Interviewer: The target is a PaaI family thioesterase from Gammaproteobacteria: MVFEQGKTGIGSTEKLFDMFFTHVGTHRDLGLTLQNIEGDIAKIHLPFQSKHADSIENGSLHTTAIATAIDSACGCAVMLHLGKPAAIATVNLRIDYMRKPEPGRGLVIEASCYQYAEDFIYVGAAAYQVNSKIMCCNAVGIFKSDTPGPVLGMEIT

The starting nanobody, numbered sequentially rather than by an antibody scheme, is: EVQLVESGGGVVQPGRSLRLSCAASGFLFFIASMHWVRQAPGKGLEWIGNIKLGGTTDYNPSLKSLVTISRDDSTNTLYLQMNSLRAEDTAIYYCAREKPQRGGSTEYKFDYWGKGTLVTVSS

The two are predicted to dock like this:
């Protein structure tokens, strides 16, 4: 079976992600925004901020900020795959830090689902320097949909 | 936009080897299951094999001893190595991306194809 991603509610998908980035405090602190959606790829911008740098001067984005942004981008890819809001939990996430971002440079994280079984969804992501095709990180992870907890960072009773 | 561009085809003598390339763009290549398929003149499509995330391969049993599929995720390139080429290996060779689907499926579906590269095995 093939999921029809974004076909029904394409405009609501973008509103869904806007709500996700508006209502989750970690996303606001990192400054995460949806850059765009291209097919089954969610593209998330992680801007550079000196508070998230690995050094006071000429610092690069710290791996903790990058990891959080990747996890969030993967969550967006899961919701894109499902075509609806859902409570999503990270089962695992493996990140390969292959190249340090240039000092002061933000990242665009591209995330996409590649396999699924029941409510487990397999997601991959890559982080690229803004205005570049140089991949700094890649990641694979497993996410569980329809878990207890907040949807879009909000309690749903 | 997803694009798949094959290259490396041409005229080659029987018994020789040839490596085909498929340049991919517009998607996360490293997570995709990628396939090679060929079509001989006047014939239907023949599946050659695939390569999945992590490098696991599967092959058409009739071709397994003659072909090797590999990938370079740093350059978004899929490869097909063919050895001991025969006249019957003359075909248009396509790379194709497997459509994401439920695990355990017994049939492959492809959502994007390249335009193909012609290999002619002739003396």
């Amino acid at each position: 079976m093939v999921f029809e991603q974004g076909k029904t509610g394409i405009g609501s998908t973008e509103k869904l992600f806007d709500m996700f980035f508006t209502h989750v405090g970690t996303h606001r602190d990192l400054g995460l925004t949806l850059q765009n959606i291209e097919g089954d790829i969610a593209k998330i911008h992680l801007p550079f901020q000196s508070k998230h740098a690995d050094s006071i001067e000429n610092g690069s984005l710290h791996t903790t900020a990058i990891a959080t942004a990747i996890d969030s981008a993967c969550g967006c890819a899961v919701m894109l795959h499902l075509g609806k809001p859902a409570a999503i939990a990270t089962v695992n996430l493996r990140i390969d830090y292959m190249r340090k971002p240039e000092p002061g440079r933000g990242l665009v994280i591209e995330a996409s689902c590649y396999q699924y079984a029941e409510d487990f969804i397999y997601v991959g992501a890559a982080a690229y320097q803004v205005n570049s095709k140089i991949m700094c990180c890649n990641a694979v992870g497993i996410f569980k949909s329809d878990t207890p907890g907040p949807v879009l960072g909000m309690e749903i009773t | 936009e997803v694009q798949l561009v094959e290259s490396g085809g041409g005229v080659v003598q029987p018994g020789r080897s040839l490596r085909l390339s498929c340049a991919a763009s517009g998607f996360l290549f490293f997570i995709a299951s990628m396939h090679w398929v060929r079509q001989a003149p006047g014939k239907g499509l023949e599946w050659i094999g695939n390569i999945k995330l992590g490098g696991t391969t599967d092959y058409n049993p009739s071709l397994k001893s003659l072909v090797t599929i590999s990938r370079d995720d740093s350059t978004n390139t899929l490869y097909l190595q063919m050895n001991s080429l025969r006249a019957e290996d003359t075909a248009i060779y396509y790379c194709a991306r497997e459509k994401p689907q439920r695990g355990g499926s017994t049939e492959y579906k492809f959502d994007y194809w390249g335009k193909g590269t012609l290999v002619t095995v002739s003396s």

Designer: All structures and binding changes here are computed predictions for each variant, not measurements.

Interviewer: The first mutant combines L28K in the binder's CDR1 with R102L in CDR3. What happens?

Designer: Predicted affinity falls sharply. Originally, L28 rests against the target's E110 and A111, and R102 against its Y116, but the mutant cannot be placed reliably. A charged lysine may suit the leucine's site poorly, though either edit could be responsible. The starting sequence remains the working design.

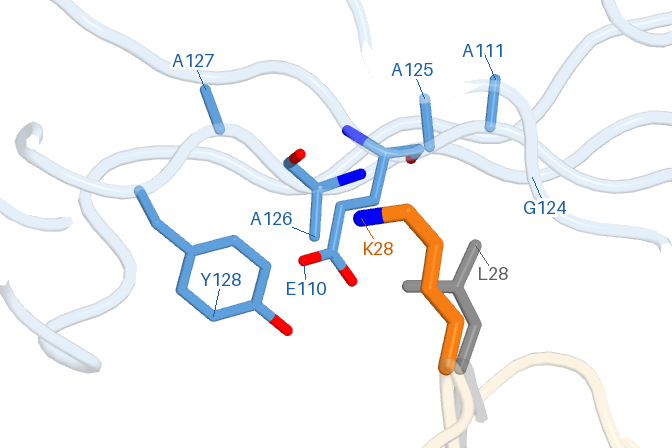
L28K, overlaid on the earlier pose near target E110, A111 and G124 to Y128, with the old side chain gray, the new one orange and target residues blue. Each close-up shows one of several predicted models, with close polar atoms joined by dashes; the discussion ignores those that don't recur across predictions.

Interviewer: What about S105D in CDR3?

Designer: Predicted binding is essentially unchanged. Neither serine nor aspartate keeps contact with the target, so the added charge seems to have no partner. Serine stays.

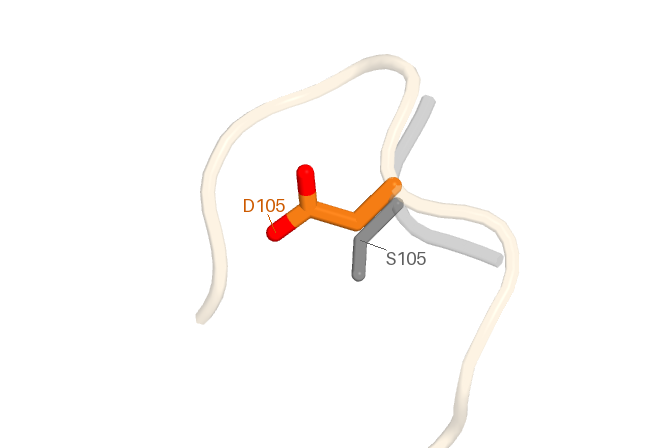
S105D, with no target residue near enough to show.

Interviewer: And L53M in CDR2?

Designer: It is predicted to be harmless, but no help. Methionine lies against target Y114 and V140 just as leucine does, suggesting that either nonpolar chain can cover this patch. The working design keeps leucine.

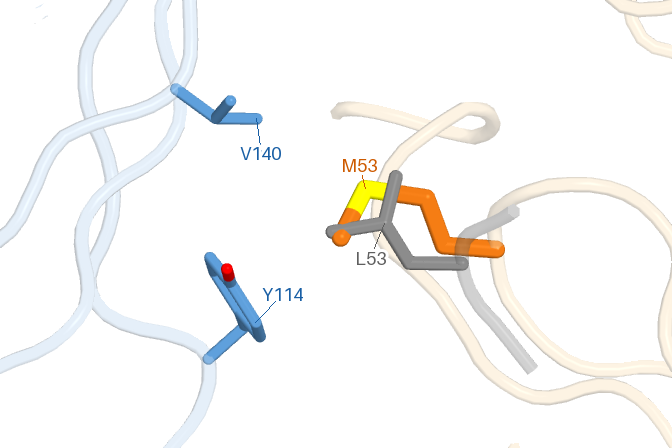
L53M beside target Y114 and V140.

Interviewer: How do L28F and L53Y fare together?

Designer: They are predicted to diminish binding greatly, and both are dropped. The leucines touch target E110 and A111, and Y114 and V140, respectively. With two rings in their place, no dependable binding arrangement emerges. Crowding is plausible, but I can't say at which site.

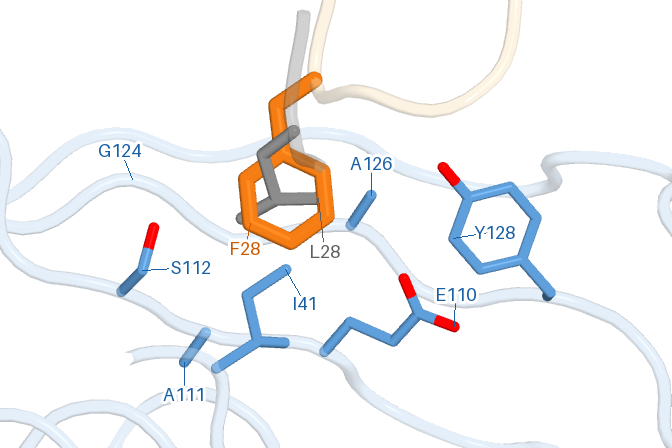
L28F among target residues including E110, A111, G124 and A126.

Interviewer: What does I31W do in CDR1?

Designer: It is predicted to be very harmful. Isoleucine nestles against S112, Y114 and G124 on the target's strands, whereas the tryptophan mutant has no convincing placement. Glycine's lack of a side chain probably leaves a hollow that fits isoleucine but not a double ring. I31 stays.

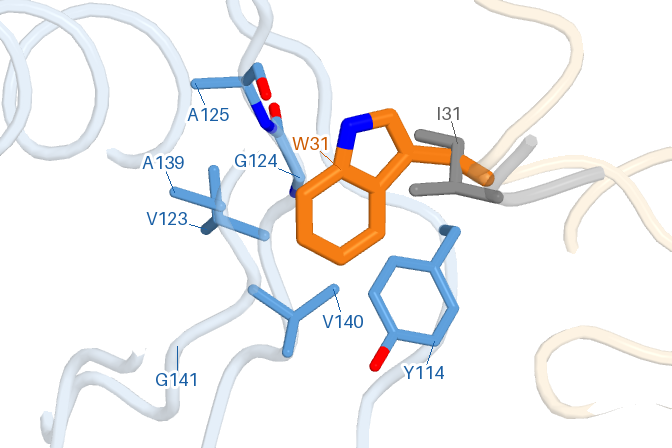
I31W, overlaid on the earlier pose near target Y114, G124 and V140.

Interviewer: And G103Y in CDR3?

Designer: Predicted affinity rises. Glycine offers only a backbone hydrogen bond to the backbone of target Y116. Tyrosine preserves that bond and adds packing against target Q115, which likely explains the gain. G103Y enters the working design.

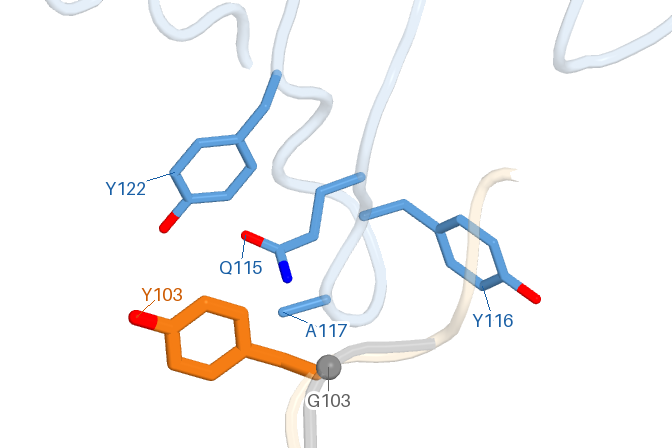
G103Y with target Q115, Y116, A117 and Y122.

Interviewer: What comes of L28W on that background?

Designer: A steep drop in predicted binding, so leucine stays. Its contacts with target E110 and A111 give way to an uncertain placement of the whole binder. This single edit shows that position 28 is sensitive in itself, perhaps because there is little room against the target's strands.

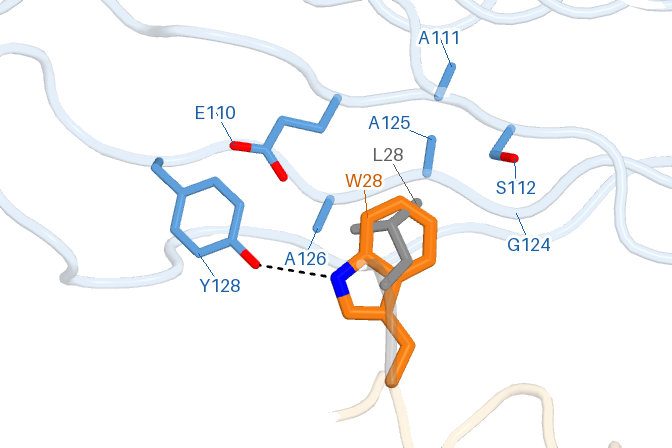
L28W near target E110, A111, S112 and Y128.

Interviewer: What about R102L by itself?

Designer: It is predicted to diminish binding and is left out. Leucine still meets target Y116, but binder L53 loses its contact with target V140. Arginine's long chain and flat, charged tip may suit the tyrosine ring better than a short hydrocarbon does.

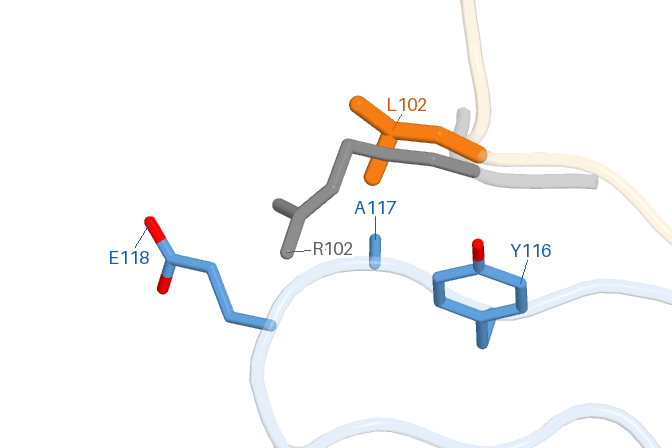
R102L beside target Y116, A117 and E118.

Interviewer: How does a mutant with P100M and Y103V compare?

Designer: The pair is predicted to boost binding. Proline touches only target Y114, while methionine also reaches H81, C113, Q115 and Y116. Valine retains the Q115 contact and the Y116 backbone bond, and adds target A117 and Y122, although binder L53 loses touch with V140. A flexible methionine and a compact, strand-favoring valine plausibly fit this surface more closely. Neither can be credited alone, and both are carried forward.

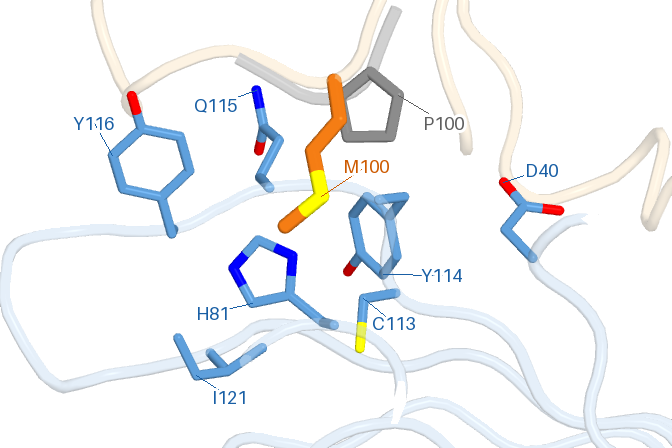
P100M with target residues including H81 and C113 to Y116.

Interviewer: What is the effect of E98Q, also in CDR3?

Designer: It is predicted to be helpful and joins the working design. Neither residue holds a contact with the target, so contacts don't explain it. Removing a negative charge might alter the loop's shape or electrostatics, but that is conjecture.

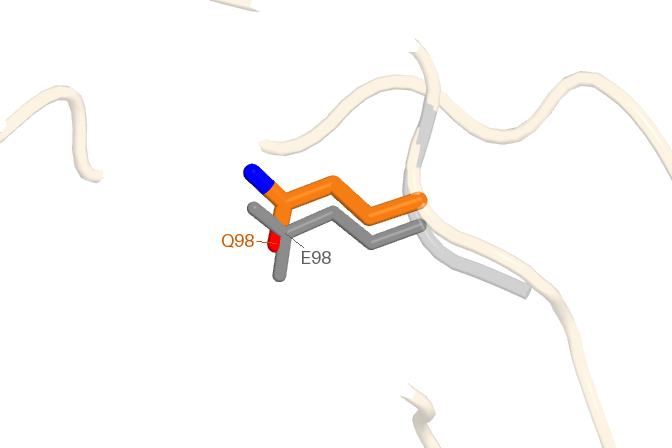
E98Q, with no target residue within drawing range.

Interviewer: And L28F paired with V103G?

Designer: Predicted affinity falls a long way. On the target, residue 28 shifts from E110, A111 and A125 to G124, A125 and A126, and binder F30 trades A125 for V140. Glycine keeps the backbone bond to target Y116 but gives up valine's packing against Q115, A117 and Y122. A displaced CDR1 and a sparser CDR3 surface could both contribute. Neither edit is kept.

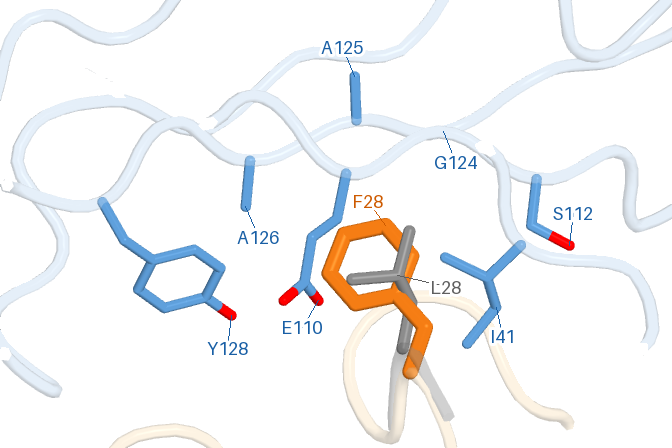
L28F near target E110, G124, A125 and A126.

Interviewer: What does F27Y do in CDR1?

Designer: It is predicted to be neutral. Either ring only grazes target I41, so the extra hydroxyl probably has little to act on. Phenylalanine remains.

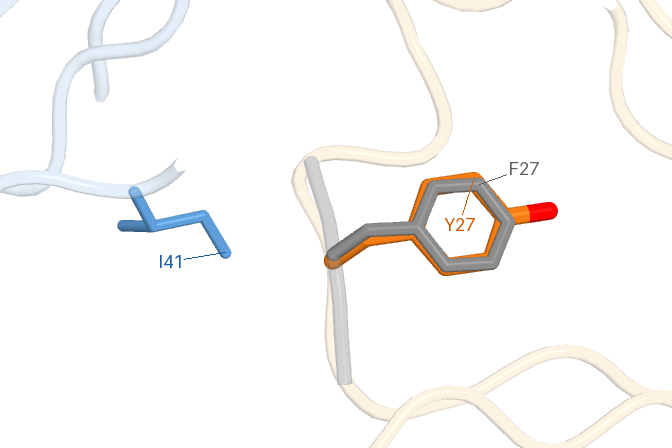
F27Y beside target I41.

Interviewer: How about K52R in CDR2 together with V103I?

Designer: Predicted binding holds about level, and the working design stays as it is. Neither lysine nor arginine at 52 engages the target consistently. Isoleucine keeps the backbone bond and the contacts with target Q115 and Y122, while leaning on Y116 in place of A117. The two branched side chains appear to do much the same job.

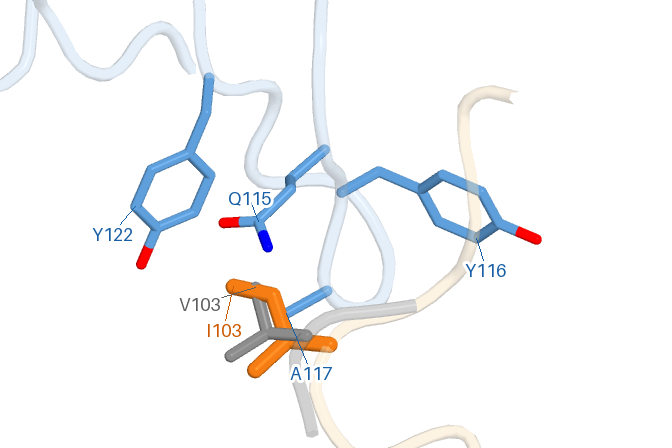
V103I with target Q115, Y116, A117 and Y122.

Interviewer: What does S105D do in the current working design?

Designer: Again, predicted affinity hardly moves. Even with the edits nearby, neither residue at 105 finds a lasting partner on the target, and serine is retained.

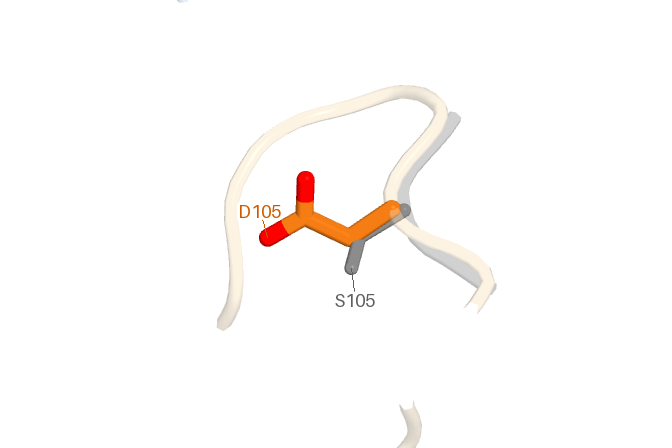
S105D, with no target residue close enough to appear.

Interviewer: And R97V with Q101L, both in CDR3?

Designer: That mutant is predicted to be harmful and is set aside. R97 forms a salt bridge with D40 in a target loop, which valine cannot replace. Leucine at 101 keeps glutamine's backbone bond to target Y116, adds another to Y114 and touches Q115. Elsewhere, binder L28 loses target A125, and binder V103 loses target Y122. The lost salt bridge and packing may outweigh the new contacts, though the two edits' effects can't be separated.

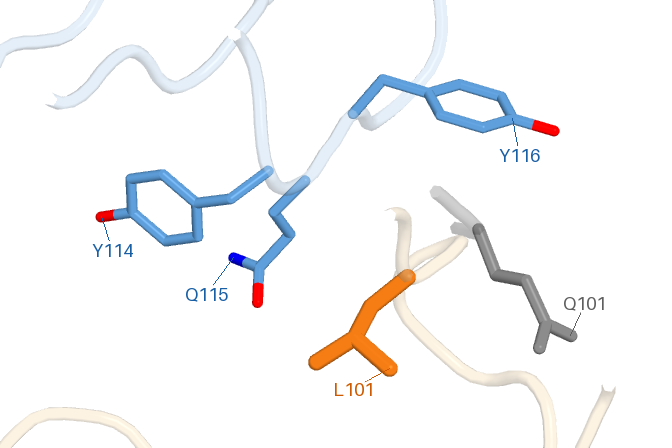
Q101L alongside target Y114, Q115 and Y116.

Interviewer: What about S33A in CDR1?

Designer: It makes no appreciable difference to predicted binding. Neither side chain has a persistent target contact, so the hydroxyl seems dispensable. The edit is not adopted.

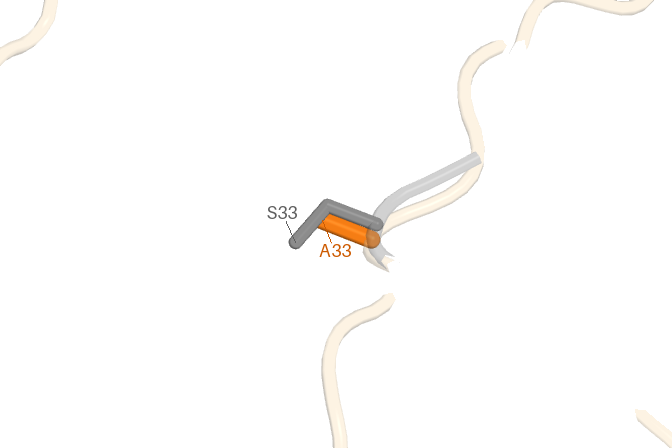
S33A, with no target residue near enough to draw.

Interviewer: Which design comes out best overall?

Designer: The one carrying E98Q, P100M and G103V relative to the start, with far better predicted binding: EVQLVESGGGVVQPGRSLRLSCAASGFLFFIASMHWVRQAPGKGLEWIGNIKLGGTTDYNPSLKSLVTISRDDSTNTLYLQMNSLRAEDTAIYYCARQKMQRVGSTEYKFDYWGKGTLVTVSS

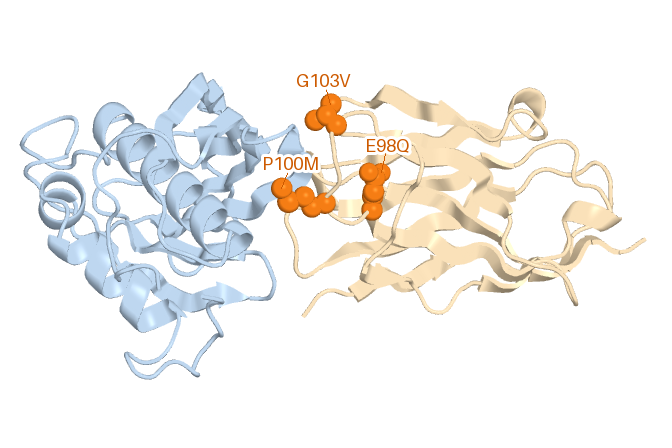
The whole final complex, with the target pale blue, the binder pale orange and the side chains changed by E98Q, P100M and G103V as orange spheres.

Interviewer: So what does this target want from a binder?

Designer: The predictions favor closely fitted, mostly nonpolar side chains against its strands. In CDR1, L28 covers target E110, A111 and A125, F30 meets A125 and N138, and I31 sits against S112, Y114 and G124. In CDR2, leucine or methionine at 53 covers target Y114 and V140.

In CDR3, they favor backbone hydrogen bonds from 101 and 103 to target Y116, with side-chain packing around them. That means methionine at 100 together with valine, or probably isoleucine, at 103, and arginine at 102 against Y116. R97 appears worth keeping opposite target D40, and glutamine is preferred to glutamate at 98 for reasons that remain unclear. The edits at 27, 33, 52 and 105, which have little or no target contact, seem to matter little.

The predictions argue against tryptophan at 28 or 31 and leucine at 102. Lysine or phenylalanine at 28, tyrosine at 53 and valine at 97 also look risky, although each appears only alongside another edit. Added side-chain bulk seems useful where CDR3 has room for it, as in replacing glycine at 103, while positions 28 and 31 do best with their medium-sized aliphatic residues.